Designing a minibinder against a DUF2470 domain

A tryptophan sat amid the strands of the binding site, with methionine, leucine and valine side chains nearby. It belonged to our target, a DUF2470 domain-containing protein from Mycobacteriales. Every structure and binding outcome here was predicted by computation, and none was measured.

The target sequence was: MQTTTSVIPAPTTAERVRTALIRADTTQLAIDGLRSTPHLGSSSPRRRAGRGGRRRGQPPRRTRLAVRQRRHPAMLELTDHSPIALRNPVRSLIWLSGALRPVEHPRRVAAEIAEILPHPELLDVGHRSELLCLTLDSVVAADTTGAEAVDVADVLDAAPDPFAALETGWLQHLEEDHADIVRQIARRIPPAHRGGRIRPLGLDRYGLRLRVESEGDDHDVRIPFHEPVDDPAALSRALRLLVGCPFRNGLPPRT

The starting binder, 64 residues long, was: MSAAELIKSYQEREREREDDDDDDDDFDEEYMELMYQMFESFNSGDSEDANQLGKFLYRRKRRQ

Structure prediction before any mutation:
Amino acid sequence: MQTTTSVIPAPTTAERVRTALIRADTTQLAIDGLRSTPHLGSSSPRRRAGRGGRRRGQPPRRTRLAVRQRRHPAMLELTDHSPIALRNPVRSLIWLSGALRPVEHPRRVAAEIAEILPHPELLDVGHRSELLCLTLDSVVAADTTGAEAVDVADVLDAAPDPFAALETGWLQHLEEDHADIVRQIARRIPPAHRGGRIRPLGLDRYGLRLRVESEGDDHDVRIPFHEPVDDPAALSRALRLLVGCPFRNGLPPRT
Amino acid sequence: MSAAELIKSYQEREREREDDDDDDDDFDEEYMELMYQMFESFNSGDSEDANQLGKFLYRRKRRQ
């Protein structure tokens, strides 16, 4: 008999969006008939604004002119790829809809951003690059389980996972050096959903995500920690507890 | 047009194009239309159609 009040903590969709904004490595922008490669920075302190999420090695000429004159409807697609060479490397997609406009006082704002999140391209703002702000109207997140609209206010209020910047290193370490640990933790997956090659997929304060590469399809399973963790030492201990103290009531894979 | 009809139309057009040379970094206008329709479906409360469009877009990106 499973304990009836067991709530297995997991990130909310808004938290997943905030985390993906930090981790996403491919961004595509659609503006009213123009193509560009925007660079996505971190959100502003006061308001959730998905700035264009592309590196700005060279600004698109058409986009620069159109955006500087007026607001333009825009959609962004951010892709979160696994840092591990998975059979299917996409972990999730985030779609943002809204309006792009030039930032007022772009050099000052670029300097403020650089103090928090330094990018070399910020030095080109006002010269070869233009700083844009996306005012969000809608947010949609998708993964193997489907697509879900997310309230913009919830995204703005949520915090990214504390391990978002460290996750890549941990996943690569698990894949390269600790396949035995991954296999041991995978025993927590119900046997009916465990068939296939087990790969580390994601790591956050709530648990470890695994990808099962089955014949014909892939599916993802979350293995929760006993309790959420907030620092790397606690994260390491939580992973060790999953190896040595298997859950008898493992979660089914996400469908 | 329903989500299923939009997806079918997109897939038929995708098959008619010569494949390798046409899938560079251009943002496909029909892909953008599917994205727009997904947002509109969520906004109008048509969650089932919206989810179907989002699942299709996700699965297509997964293939690269």

That tryptophan was target Trp95, and the binder met it with its second and third helices. A script made each variant from the current lead, initially the starting design. Mutations always refer to the binder.

We began with p.Phe27Ile/p.Leu57Phe/p.Lys61Ile. Phe27 lay against target Gln28, Leu29 and Ala30, and Leu57 against Trp95. Lys61 touched target Leu93, hydrogen-bonded to Gln28 and formed a salt bridge with Glu77. With the current lead as the baseline, the trio sharply lowered predicted affinity. Each new side chain kept some packing, but Ile61 could make neither polar bond, a plausible cause that was never tested alone.

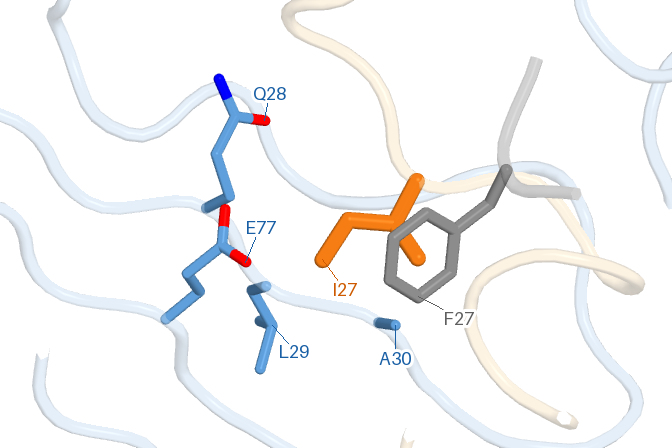
Here p.Phe27Ile is shown with the old side chain gray, the new one orange, and target Gln28, Leu29, Ala30 and Glu77 blue. The close-ups each come from a single predicted structure, whose polar contacts are dashed; the text goes by what most predictions agree on, which may be fewer bonds.

Next came p.Asn43Gln/p.Tyr58His. Asn43 grazed target Ser138, while Tyr58 hydrogen-bonded to the target's Val90 backbone and rested on Leu93 and Ala142 through Thr144. Compared with the current lead, the pair produced looser predicted binding. The binder shifted, Gln43 found no lasting partner, and His58 kept the hydrogen bond but lost Ala142. The smaller, more polar ring may have suited this patch less well.

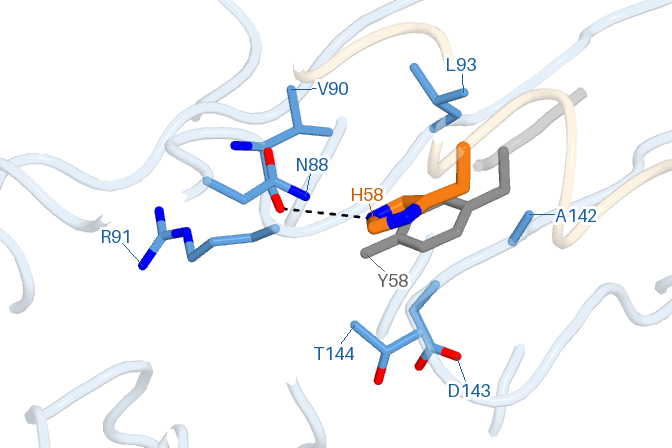
Target Val90, Leu93 and Ala142 through Thr144 surround p.Tyr58His.

In p.Tyr36Phe/p.Asn43Arg, the tyrosine had touched target Met75, and the asparagine had skimmed Ser138. The mutations had essentially no effect on predicted binding. Both replacements kept those contacts, suggesting that the tyrosine hydroxyl mattered little in this pose.

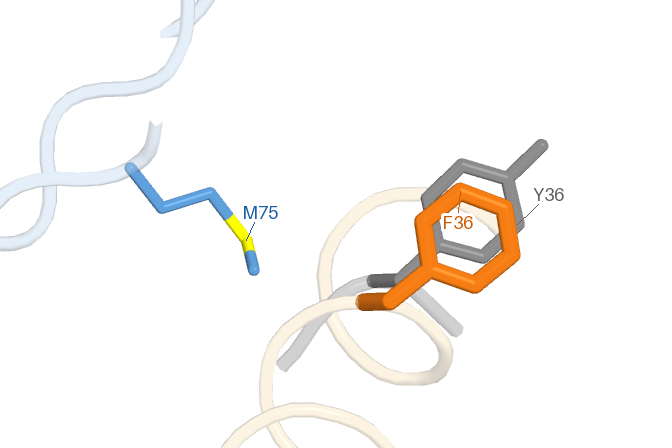
Target Met75 appears beside p.Tyr36Phe.

The variant p.Asp26Glu/p.Phe27Leu altered a binder loop, where Asp26 formed a salt bridge with target Arg35 and Phe27 covered Gln28 through Ala30. It left the modelled hold on the target about as it was. The bridge vanished and Leu27 merely brushed target Glu77, so this loop probably contributed little.

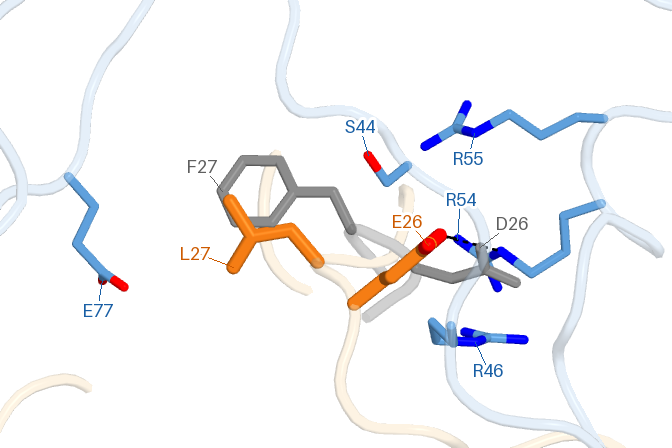
With the old binder laid onto the new pose, p.Asp26Glu/p.Phe27Leu appears with target Arg46, Arg54, Arg55 and Glu77.

Then came p.Asp26Asn/p.Phe42Ile/p.Asn51Phe. Asp26 had its bridge to Arg35, Phe42 lay on target Val140 and Ala147 through Ala149, and Asn51 hydrogen-bonded to the Ala147 backbone. The predicted interaction was largely undisturbed. Asn26 lost the bridge, Ile42 reached only Ala149, and Phe51 settled on target Gly146 and Ala147. That new packing may have offset the losses.

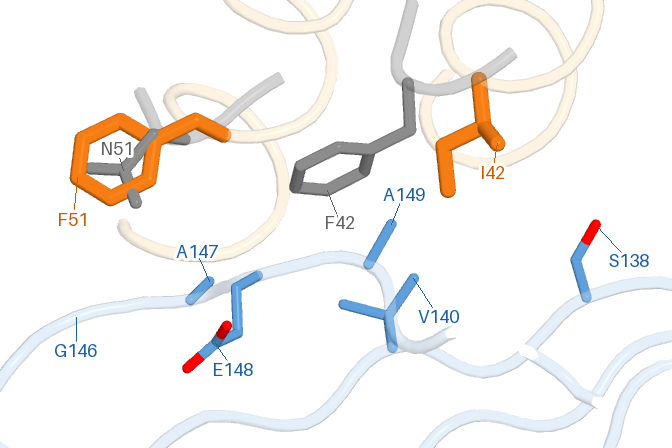
Target Val140 and Gly146 through Ala149 frame p.Phe42Ile/p.Asn51Phe.

In p.Gly54Ala/p.Tyr58Met, the glycine had scarcely reached target Trp95 and Ala147, while the tyrosine had bonded to Val90 and covered the Leu93 patch. What the pair did to predicted binding was leave it much as it stood. Ala54 now pressed on Trp95, and Met58 kept target Leu93, Ala142 and Asp143 without the hydrogen bond. Perhaps that bond was dispensable, or the added methyl group compensated.

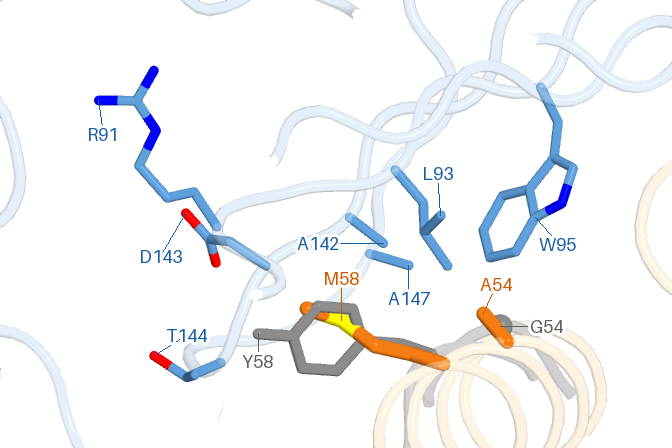
This view shows p.Gly54Ala/p.Tyr58Met with target Leu93, Trp95, Ala142 and Asp143.

The variant p.Phe27Leu/p.Met38Tyr/p.Lys55Phe replaced the phenylalanine on target Gln28 through Ala30, the methionine on Trp95 and Val140, and the lysine on Gly146. Against the current lead, it greatly lowered computed affinity. No reliable pose emerged, so contacts could not explain the drop. Since Leu27 had been tolerated earlier, the likelier culprit was a bulky ring at binder position 38 or 55.

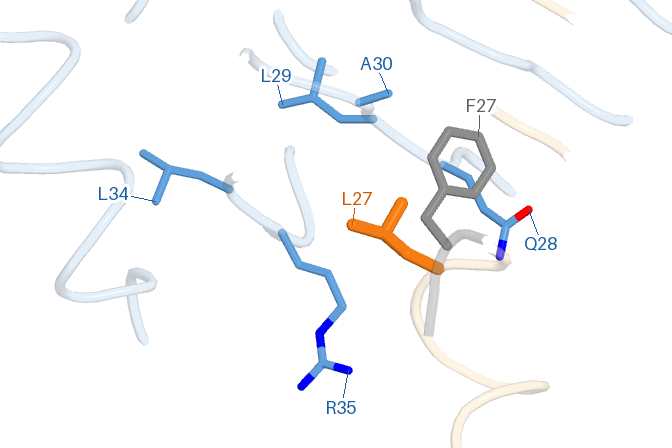
Laid onto the earlier design's pose, p.Phe27Leu appears with target Gln28, Leu29, Ala30 and Arg35.

With p.Met35Lys/p.Phe42Arg/p.Tyr58Glu, the residues replaced had covered target Met75 and Trp95, the Val140 patch, and the Leu93 patch, respectively. Compared with the current lead, this produced far looser predicted binding. The binder could not be placed with confidence. Burying charges against largely nonpolar surfaces was probably too costly.

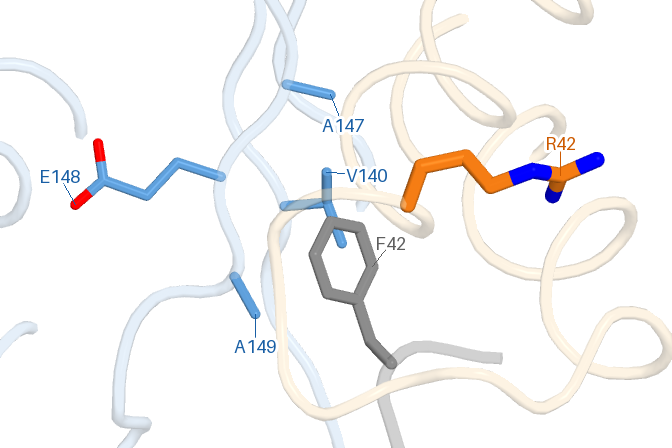
On the earlier design's pose, p.Phe42Arg is drawn with target Val140 and Ala147 through Ala149.

Next, p.Phe42Gln/p.Tyr58His changed the rings resting on target Val140 and Leu93. It weakened predicted binding severely, leaving no dependable pose. His58 had already featured in a milder loss, so the steeper fall hinted that binder position 42 needed a nonpolar side chain.

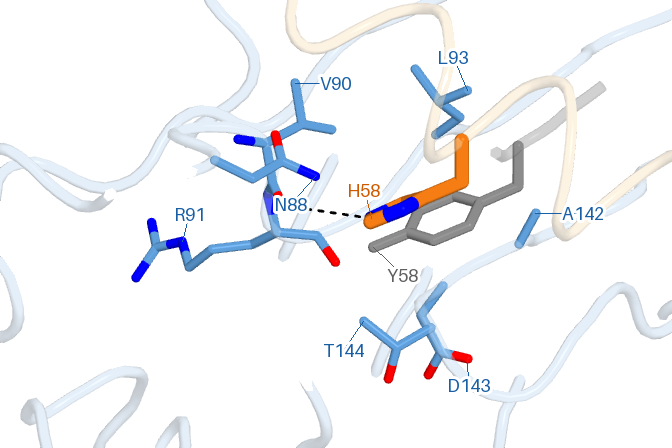
Target Asn88, Val90, Leu93 and Asp143 accompany p.Tyr58His.

In p.Phe42Met/p.Gly54Ala, the phenylalanine had sat on target Val140 and Ala147 through Ala149, and the glycine had just brushed Trp95 and Ala147. The pair left the modelled hold tighter, and this variant became the current lead. In a shifted pose, Ala54 met Trp95, while Met42 reached target Met75, Trp95, Ser97 and Ser138 through Val140. Binder Phe27 let go, and binder Met35 and Tyr36 picked up target Gln28 and Ala30. Flexible methionine plausibly let the helix settle differently across the strands, although neither mutation was tested alone.

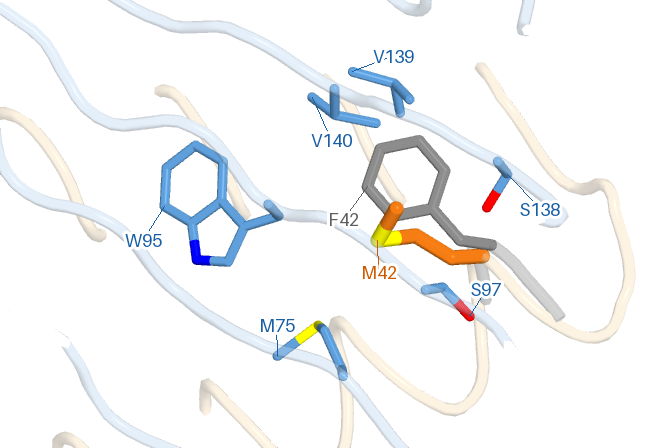
With the old binder laid onto the new pose, p.Phe42Met appears among target Met75, Trp95, Ser97 and Val140.

On that background came p.Lys55Gln/p.Leu57Gln. Lys55 lay along target Gly146 and Ala147, and Leu57 on Trp95. Due to these mutations, the predicted interaction was undermined. Gln55 hardly reached its partners, while Gln57 still touched Trp95. An amide was probably a poorer companion for the indole ring than leucine, though the lost packing at 55 may also have counted.

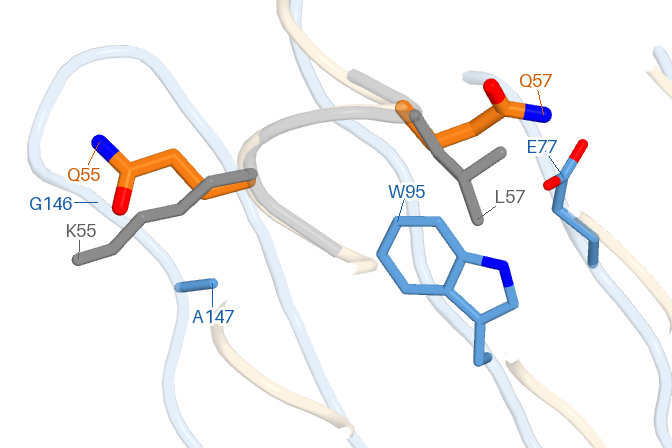
Target Glu77, Trp95, Gly146 and Ala147 are drawn around p.Lys55Gln/p.Leu57Gln.

Then came p.Met35Phe/p.Asn43Lys/p.Gln64Met. Met35 touched target Gln28, Met75 and Glu77, Asn43 now hydrogen-bonded to target Ser97, and Gln64 had no stable contact. What the trio did to predicted binding was strengthen it, and all three were carried forward into the current lead. The pose moved again. Phe35 added target Leu29 and Ala30, Lys43 met target Pro73 and formed a salt bridge with Asp32, and Met64 stayed free. The broader ring, the charge pair or both probably helped, even though binder Glu40 now sat near the like-charged Asp32.

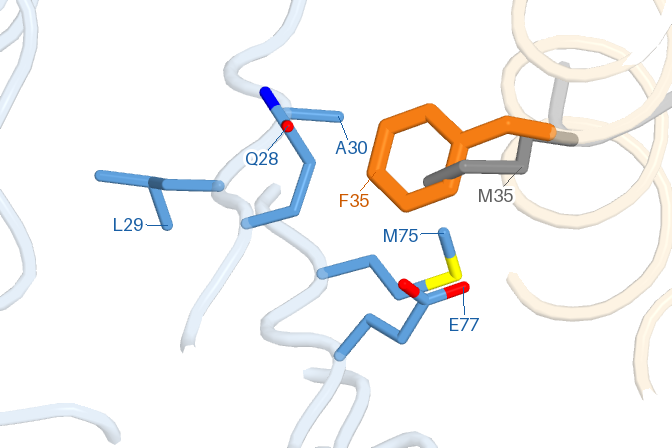
Here p.Met35Phe is shown with target Gln28 through Ala30, Met75 and Glu77.

In p.Arg17Asn/p.Gln52Gly/p.Lys55Glu, only the lysine had held a steady contact, with target Ala147. Relative to the current lead, the variant kept predicted affinity near baseline. Glu55 only grazed Ala147, and as the pose shifted, binder Tyr58 moved its hydrogen bond from the backbone of target Val90 to that of Thr144. This tolerance at 55 pointed toward Gln57 as the earlier liability.

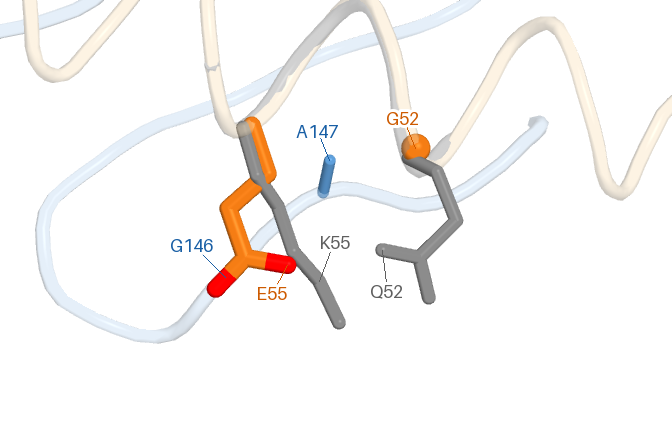
Target Gly146 and Ala147 appear with p.Gln52Gly/p.Lys55Glu.

The variant p.Asn51Ile/p.Arg62Met followed. Asn51 touched target Glu148 and hydrogen-bonded to the Ala149 backbone, while Arg62 touched target Asn88 and paired with Asp217. Compared with the current lead, it produced roughly equivalent predicted binding. In a shifted pose, Ile51 leaned on target Ala147 and Glu148, and Met62 on Asn88 and Val90. Packing apparently could stand in for these polar bonds.

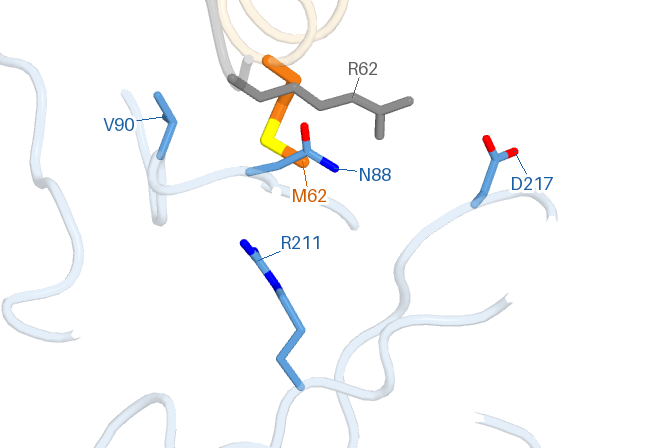
This view shows p.Arg62Met with target Asn88, Val90, Arg211 and Asp217.

In p.Phe27Trp/p.Ala54Asp/p.Leu57His, the phenylalanine had no lasting partner, while the alanine and leucine both rested on target Trp95. The mutations weakened predicted binding drastically, and no trustworthy pose remained to inspect. A carboxylate and a polar ring beside the tryptophan were the likely trouble.

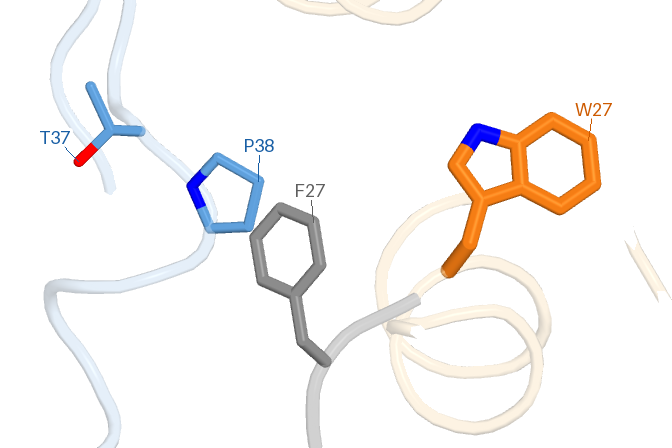
Laid onto the earlier design's pose, p.Phe27Trp appears with target Thr37 and Pro38.

The best design overall carried p.Met35Phe/p.Phe42Met/p.Asn43Lys/p.Gly54Ala/p.Gln64Met. It was predicted to bind far better than the start, with a confidently modelled interface.

Its sequence was: MSAAELIKSYQEREREREDDDDDDDDFDEEYMELFYQMFESMKSGDSEDANQLAKFLYRRKRRM

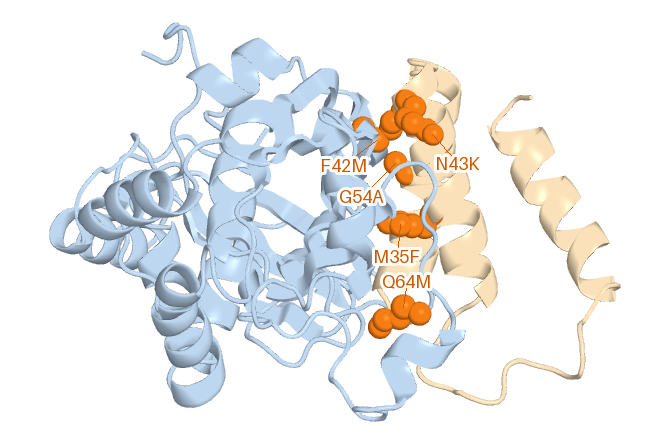
The whole final complex shows the target in pale blue, the binder in pale orange, and side chains that differ from the start as orange spheres.

So what did this target want? The predictions favored nonpolar cover over target Trp95, Met75 and Val140, supplied by methionines at binder positions 38 and 42, a small alanine at 54 and leucine at 57. Aromatic rings at 35, 36 and 39 extended that cover to target Ala30, and Tyr58 occupied the Leu93 patch, where methionine was also tolerated alongside Ala54. Around this core, binder Lys43 paired with target Asp32, while binder Tyr31 and Lys61 engaged target Glu77.

Binder positions 26, 27, 51, 55 and 62 each accepted some substitution. The changes to avoid, all inferred from combined mutations, were charged or polar side chains at 35, 42, 54 and 57, histidine or glutamate at 58, and possibly a bulky ring at 38 or loss of the lysine at 61. Above all, the predictions favored keeping the center nonpolar and placing complementary charges at its rim.